Interviewer: What surface does the binder cover on this target, a DUF732 domain-containing protein?

Designer: A mostly helical face with adjoining loops, mixing hydrophobic, polar and acidic side chains. The structures and binding effects that follow may be plausible, but all are computed and none is measured.

Interviewer: The target sequence is: MAGAVACSPAPADEPILPREKVDQKAWQTDFERTYPDGTFSFERIYKLIADTCDDSDDELNMQVAIAHDNGTMDNLDGLRMGMRYVCPTRVDRIDAAVKSVNSR

The starting design, a 73-residue minibinder, is: DKEEKEFIEKAKRLILRSVRLYLINKKNGINKEEIIEIYLELFIRLLIRNGPSEIEEAAKALLAALIEVLEED

Predicted starting complex, target first:
């Protein structure tokens, strides 16, 4: 693998990881630490996060606006956490949406 | 009319997603009527700002969907 530049480590280039490639144990540990009153349900939460990973920019902006207008910005922490496990290359999109909504 | 329907369905979908996430994260201590009031009010505000007609019918549809989501859990 001498191609140096072309061998950047991204073997999971899939923008949205399938269920079997997600580190459920690590995600559950982070979830339970952050949301002690919540219940980690992988099947339910994976679907919600995967759908969010597939959102357009307009949809992400609306998702963030809902949290902002509702005073539930801590829900965005859960989205960031889930996206880190399901679509790690797309997590920055949440931060961009937050910046866009906050500058309005 | 088509753009209006797409906006209403998008807003409803994202509100329901937010409710499901909220229930997963904070299941204990959540009052069902409080969730309905908070998210229905937000939905109505979104529709008013964006000018859809038939806000009452859209709100009724969201209310029914909220009740279903709350009964699943």
């Amino acid at each position: 693998m001498a191609g140096a530049v072309a061998c950047s480590p991204a073997p999971a280039d899939e923008p949205i990881l399938p269920r079997e490639k997600v580190d459920q144990k690590a995600w559950q540990t982070d979830f339970e630490r952050t949301y002690p009153d919540g219940t980690f349900s992988f099947e339910r939460i994976y679907k919600l996060i995967a759908d969010t990973c597939d959102d357009s920019d307009d949809e992400l902006n609306m998702q963030v606006a809902i949290a902002h207008d509702n005073g539930t910005m801590d829900n965005l922490d859960g989205l960031r956490m889930g996206m880190r496990y399901v679509c790690p290359t797309r997590v920055d999109r949440i931060d961009a949406a937050v910046k866009s909504v906050n500058s309005r | 009319d088509k753009e209006e329907k797409e906006f209403i369905e998008k807003a409803k979908r994202l509100i329901l997603r937010s409710v499901r996430l909220y229930l997963i994260n904070k299941k204990n201590g959540i009052n069902k009527e409080e969730i309905i009031e908070i998210y229905l009010e937000l939905f109505i505000r979104l529709l008013i700002r964006n000018g859809p007609s038939e806000i009452e019918e859209a709100a009724k549809a969201l209310l029914a969907a909220l009740i279903e989501v709350l009964e699943e859990d």

Each mutant is built on the running best and compared with it. What does Arg13→Gln/Tyr22→Asp do to the binder?

Designer: In the first helix, Arg13 forms a salt bridge with the target's Glu59, and Tyr22 rests on its Thr72. The pair is predicted to be harmful. Asp22 hydrogen-bonds to target Asn75, but Gln13 holds no steady contact, so the lost charge pair may be the cost.

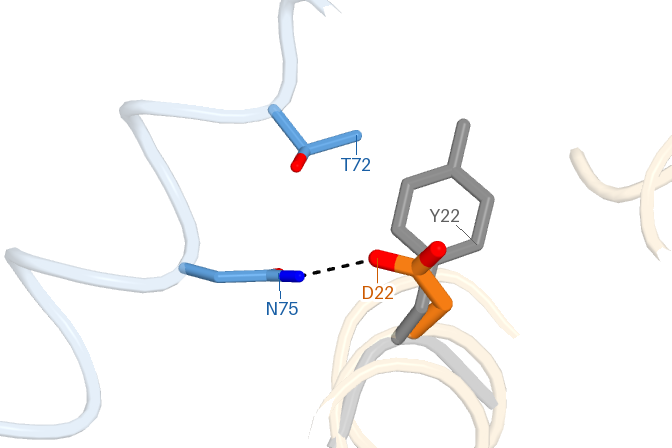
Tyr22→Asp beside target Thr72 and Asn75, with the old side chain gray, the new one orange and target residues blue. In every panel, a dashed line is a polar contact in that particular model; some don't hold up in repeat predictions, and the text doesn't count them.

Interviewer: And Lys10→Asp/Asn25→Glu?

Designer: Lys10 lies against the target's Glu59 and Met62. Asn25, ending the first helix, touches target Tyr35 and hydrogen-bonds to Asn75 and, backbone to backbone, Gly38. The modelled interface deteriorates sharply, leaving no reliable binding mode. Added negative charge plausibly repels this acidic surface.

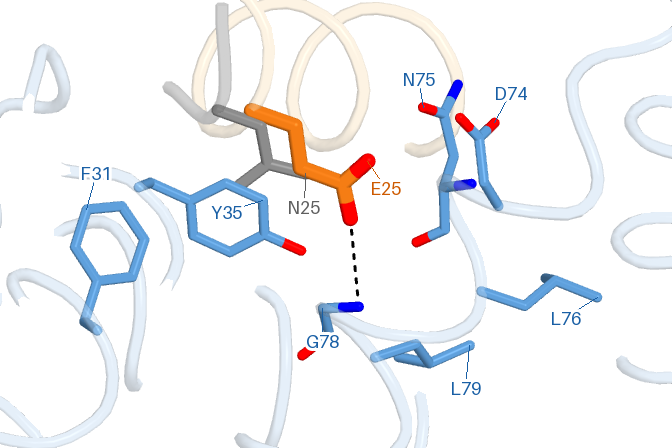
Asn25→Glu near target Tyr35, Asp74 and Asn75.

Interviewer: What about Ser18→Arg/Lys26→Ile/Leu42→Met?

Designer: Ser18 hydrogen-bonds to the target's Gln63, loop residue Lys26 pairs with its Asp74, and Leu42, in the second helix, covers its Ile66, Asp69 and Asn70. These changes are predicted to be very harmful. Arg18 reaches target Gln63, Ala67 and Thr72, but the Asp74 bridge, position 42's Ile66 contact and the Gly38 backbone bond disappear. The bulky arginine may nudge the helix aside.

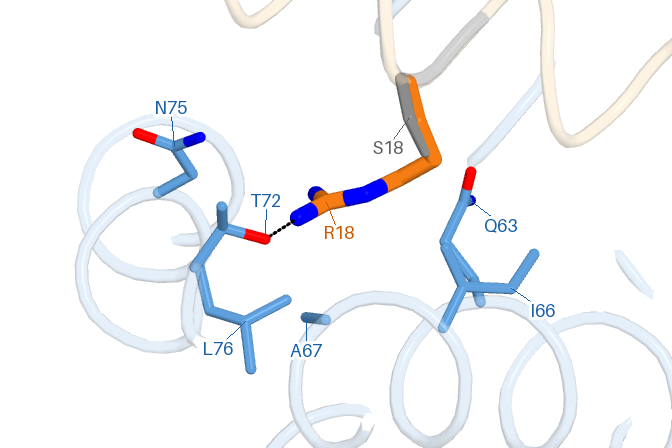
Ser18→Arg among target Gln63, Ala67 and Thr72.

Interviewer: How does Arg13→Met/Arg17→Lys/Leu42→His fare?

Designer: Besides the Glu59 bridge and Leu42's patch, this involves Arg17, which touches the target's Asp51, bridges to Asp55 and hydrogen-bonds to Thr52 and Gln63. The modelled interface deteriorates. Lys17 pairs with both aspartates but misses Gln63, Met13 has no lasting partner, and His42 leaves Asn70. Lysine keeps the charge, but probably cannot match arginine's spread of hydrogen bonds.

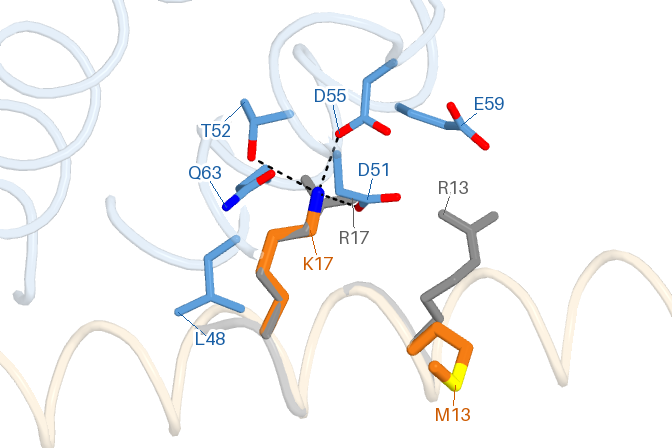
Arg17→Lys/Arg13→Met facing target Asp51, Asp55, Glu59 and Gln63.

Interviewer: Take Leu21→Glu/Lys27→Ala.

Designer: Leu21 sits against the target's Leu48 and Leu79, while Lys27 only grazes its loop from Asp37 to Thr39. The mutant is predicted to be severely harmful, with no dependable placement on the target. Burying a carboxylate between leucines is the likelier culprit.

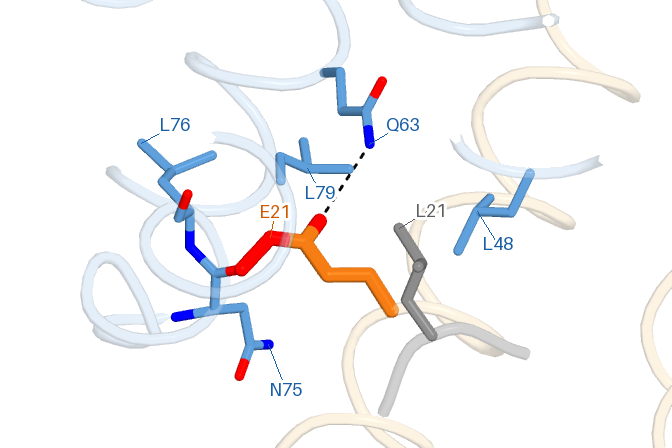
Leu21→Glu near target Leu48 and Leu79.

Interviewer: What happens with Phe7→Lys/Leu14→Val/Arg17→Lys?

Designer: Phe7 and Leu14 share the target's Met62, Leu14 also meets Glu59, and Arg17 holds its polar network. Here the modelled interface deteriorates greatly. Val14 keeps its neighbours and adds target Gln63 and Ile66, but Lys7 leaves Met62, and Lys17 again lacks the Gln63 bond. Thinner hydrophobic cover may compound that loss.

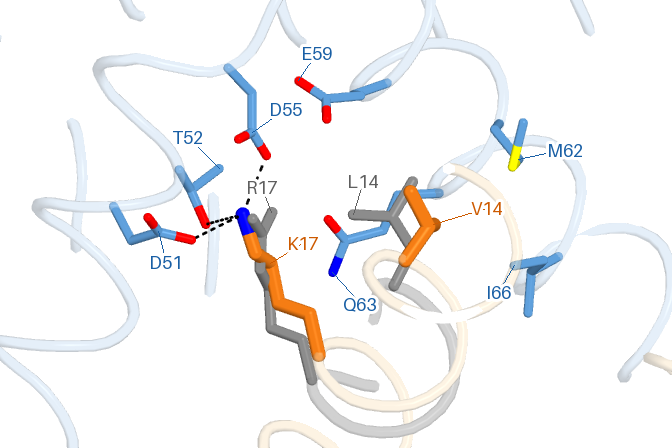
Arg17→Lys/Leu14→Val along target Asp55, Met62 and Gln63.

Interviewer: And Arg17→Thr/Ile24→Leu?

Designer: Arg17 ties into the target's Thr52, Asp55 and Gln63; Ile24 contacts its Phe31 and Ile45 and makes a backbone bond with its Thr39. The prediction is that this is very harmful, and no trustworthy complex emerges. I suspect the short, uncharged threonine more than the conservative leucine.

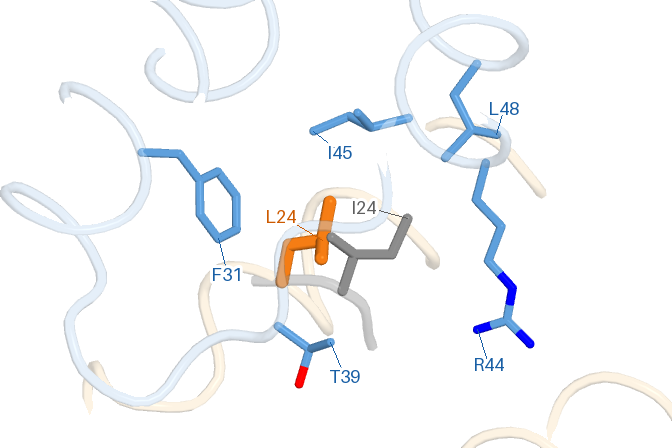
Ile24→Leu beside target Phe31, Thr39 and Ile45.

Interviewer: What of Leu14→Gln/Asn25→Phe?

Designer: Leu14 lies on the target's Glu59 and Met62, and Asn25 links its Tyr35, Gly38 and Asn75. This is predicted to be harmless. Gln14 keeps both contacts and hydrogen-bonds to target Gln63, which Arg17 and Ser18 release. Phe25 trades hydrogen bonds for packing on target Phe31, Tyr35, Asn75 and Gly78. Gains and losses seem to cancel.

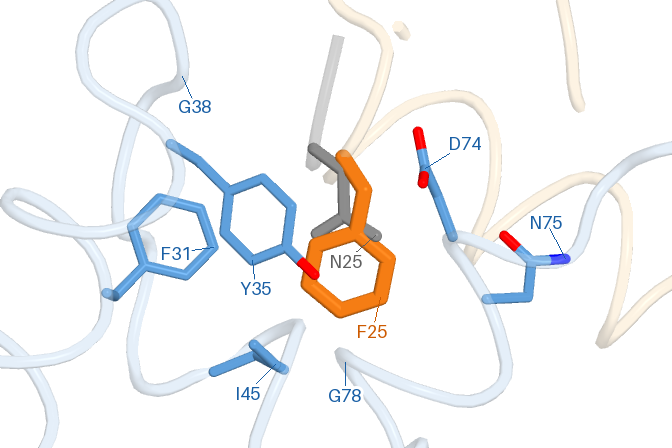
Asn25→Phe among target Phe31, Tyr35, Asn75 and Gly78.

Interviewer: How about Lys10→Glu/Arg17→Gly/Asn28→Glu?

Designer: Lys10 neighbours the target's Glu59, Arg17 bridges to its Asp55, and Asn28 brushes its Asp37. The modelled interface deteriorates drastically, with no credible docking. Both glutamates would face acids, while glycine removes the arginine network and may loosen the helix.

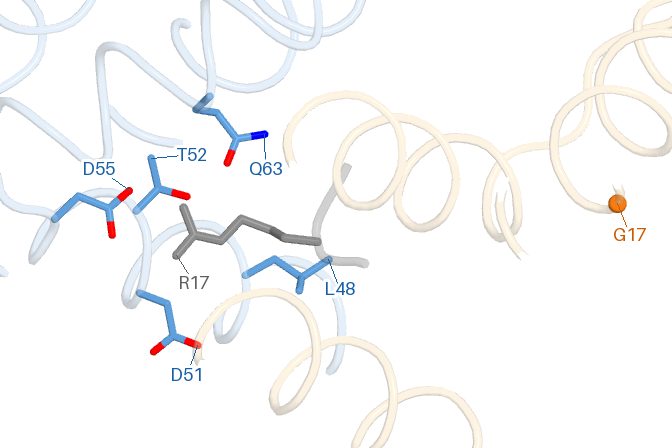
Arg17→Gly, laid onto the earlier design's pose, near target Thr52, Asp55 and Gln63.

Interviewer: What does Arg20→Ala/Tyr22→His do?

Designer: Arg20 leans on the target's Leu48, and Tyr22 on its Thr72. The modelled interface holds about level. Both new residues only skim the target, while binder Asn28 gains a backbone bond to target Asp37. Neither original side chain appears essential.

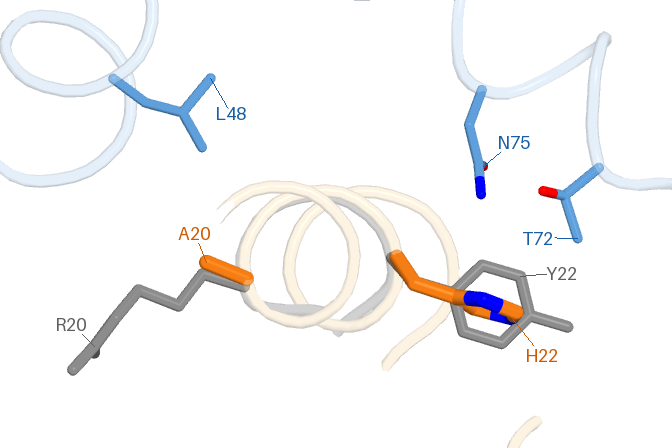
Tyr22→His/Arg20→Ala beside target Leu48, Thr72 and Asn75.

Interviewer: And Phe7→Trp/Arg17→Gln?

Designer: Phe7 covers the target's Met62, and Arg17 engages its Thr52, Asp55 and Gln63. Together the changes are predicted to be highly harmful. Trp7 stays on Met62, but Gln17 hardly reaches its partners, and binder Arg13 picking up Asp55 does not compensate. Polarity without arginine's reach and charge seems insufficient.

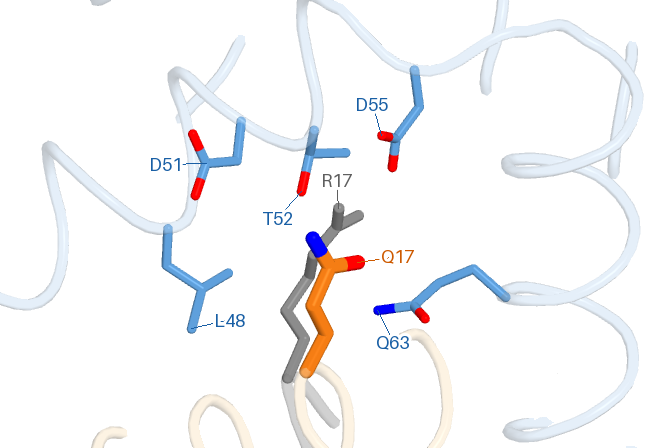
Arg17→Gln near target Thr52, Asp55 and Gln63.

Interviewer: Consider Asn25→Gln/Asp73→Ala.

Designer: Asn25 contacts the target's Tyr35, Gly38 and Asn75; Asp73, the binder's last residue, pairs with target Arg44. The mutant is predicted to be harmless. Gln25 preserves asparagine's contacts and adds target Phe31. Ala73 loses the bridge, which probably contributes little from a chain end.

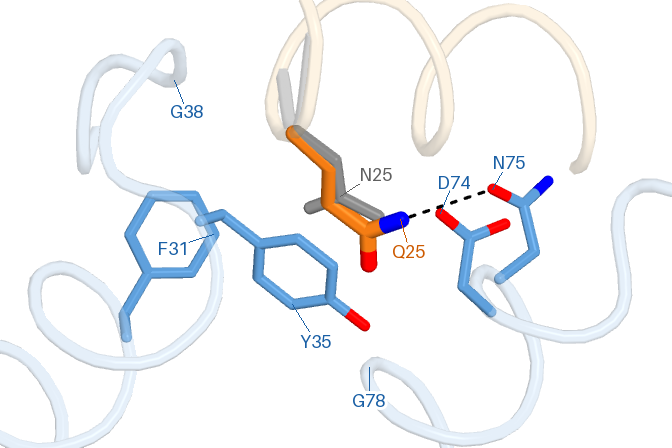
Asn25→Gln among target Phe31, Tyr35, Gly38 and Asn75.

Interviewer: What about Tyr22→His/Ile38→Gln?

Designer: Tyr22 rests on the target's Thr72, and Ile38, in the second helix, scarcely meets its Asn70. The modelled interface improves, making this the running best. Gln38 hydrogen-bonds to Asn70's side chain and backbone, while His22 touches only lightly. Matching amide to amide likely helps, since His22 brings no net gain alongside Ala20, though neither change appears alone.

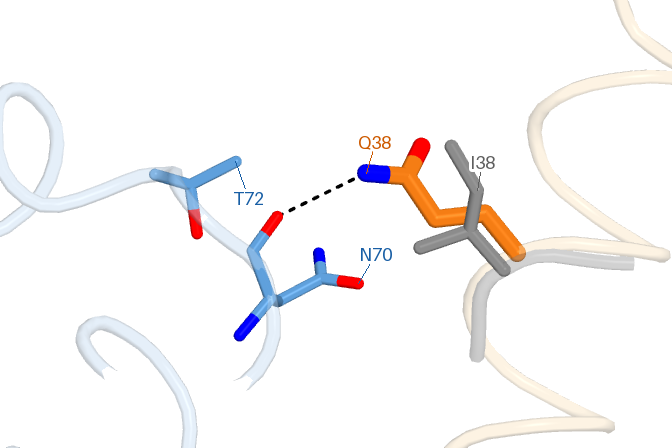
Ile38→Gln beside target Asn70 and Thr72.

Interviewer: How does Ser18→Asp/Leu21→Met fare?

Designer: Ser18 bonds to the target's Gln63, and Leu21 sits on its Leu48 and Leu79. The pair is predicted to be helpful and joins the running best. Asp18 hydrogen-bonds to target Thr72 and Asn75, neutral partners that can accommodate an acid. Met21 keeps both leucines and adds target Ile45, Asn75 and Gly78, perhaps because its flexible chain fits the hollow better. Either could explain the gain.

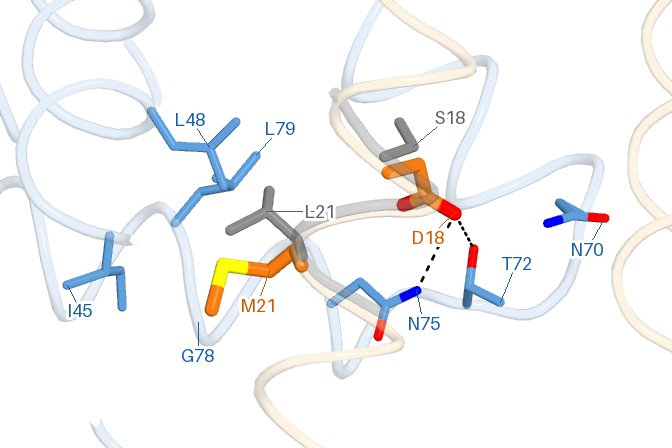
Leu21→Met/Ser18→Asp among target Ile45, Leu48, Thr72, Asn75 and Leu79.

Interviewer: And His22→Asn/Asn25→Val/Tyr39→Ser?

Designer: By now His22 hydrogen-bonds to the target's Asn75, Asn25 to its Asp74 backbone, and Tyr39 to its Asn70. The modelled interface deteriorates badly. All three bonds vanish, as does one between Gln38 and Asn70, though Val25 packs on target Phe31 and Tyr35. Losing so much polar contact together probably outweighs that packing.

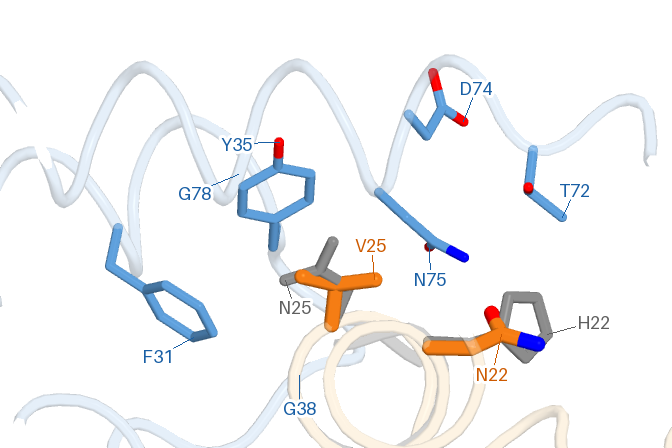
Asn25→Val/His22→Asn near target Phe31, Tyr35, Asp74 and Asn75.

Interviewer: What comes of Ile24→Leu/Leu42→Ala/Pro52→Ile?

Designer: Ile24 contacts the target's Phe31, Ile45 and Thr39, Leu42 now touches just its Asn70, and Pro52, in a loop, has no steady partner. This is predicted to be helpful, and all three enter the running best. Leu24 keeps Ile45 and the Thr39 bond, Ala42 keeps Asn70, and Ile52 remains unengaged, so their own contacts explain little. Alanine may let the second helix settle closer, as binder Arg45 now bridges to target Asp69 and binder Leu46 meets target Ile66.

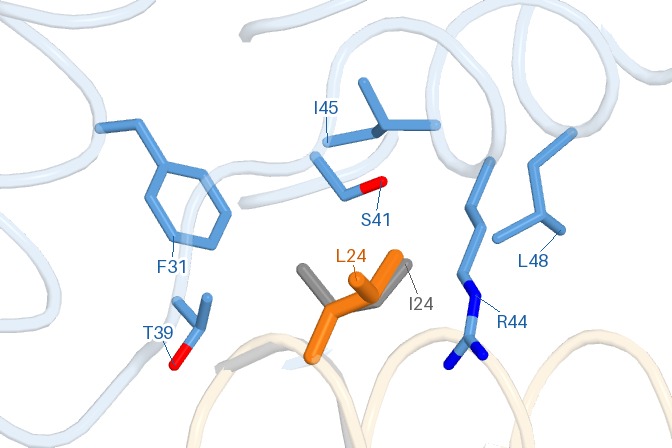
Ile24→Leu beside target Phe31, Thr39 and Ile45.

Interviewer: What about His22→Asn/Asn25→Phe?

Designer: Both current residues hydrogen-bond to the target's Asn75, and Asn25 also meets its Tyr35 and Gly38. The modelled interface deteriorates. Phe25 packs broadly and keeps the Gly38 backbone bond, but Asn22 makes only glancing contact. Phe25 is tolerated in the earlier mutant with Gln14, so the trouble may be Asn22, or dropping both Asn75 bonds at once.

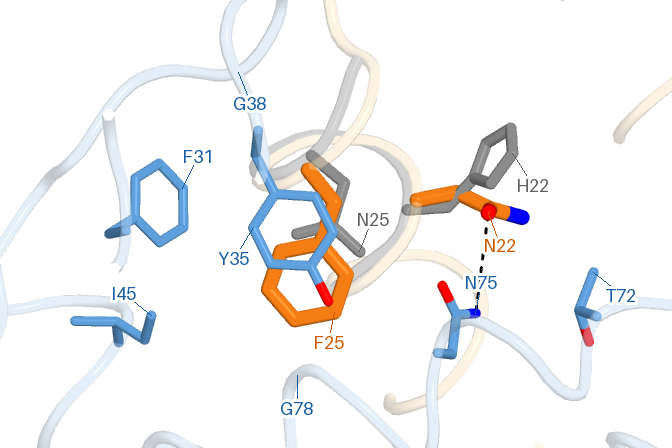
Asn25→Phe/His22→Asn among target Phe31, Tyr35 and Asn75.

Interviewer: Which design comes out best overall?

Designer: The one carrying Ser18→Asp/Leu21→Met/Tyr22→His/Ile24→Leu/Ile38→Gln/Leu42→Ala/Pro52→Ile. It is predicted to bind far better than the start, with a confidently modelled interface.

Its sequence is: DKEEKEFIEKAKRLILRDVRMHLLNKKNGINKEEIIEQYLEAFIRLLIRNGISEIEEAAKALLAALIEVLEED

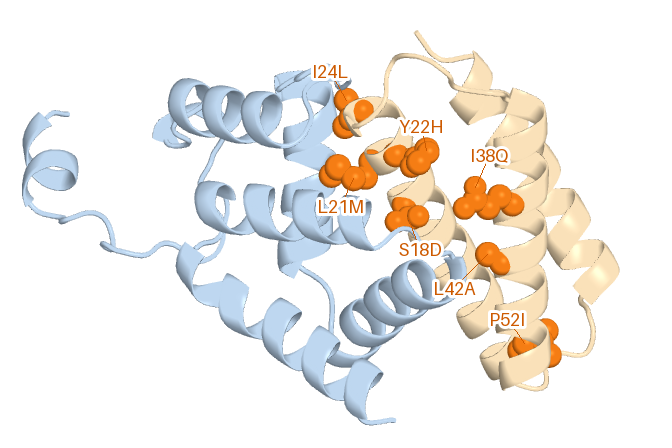
The final complex, with the target pale blue, the binder pale orange and side chains that differ from the start as orange spheres.

Interviewer: So what does this target want from a binder?

Designer: The predictions favor positive charge opposite its acids, above all binder Arg17 reaching target Asp55, Thr52 and Gln63. Every mutant replacing it fares worse, although each carries other changes. Binder Lys10, Arg13, Lys26, Arg45 and Arg49 supply further salt bridges.

They also favor hydrophobic side chains at binder positions 21 and 24, over the target's Ile45 and Leu79, and at 7, 15 and 46, over its Met62 and Ile66. The target's Asn70, Thr72 and Asn75 suit hydrogen-bonding partners: binder Gln38, Asp18, His22 and an amide at 25. Backbone bonds secure the target's loop from Asp37 to Thr39, and a small residue suffices at binder position 42.

On the binder, the predictions argue against acids at 10, 21 or 25, arginine at 18, anything shorter than arginine at 17, and stripping away several hydrogen bonds around the target's Asn75.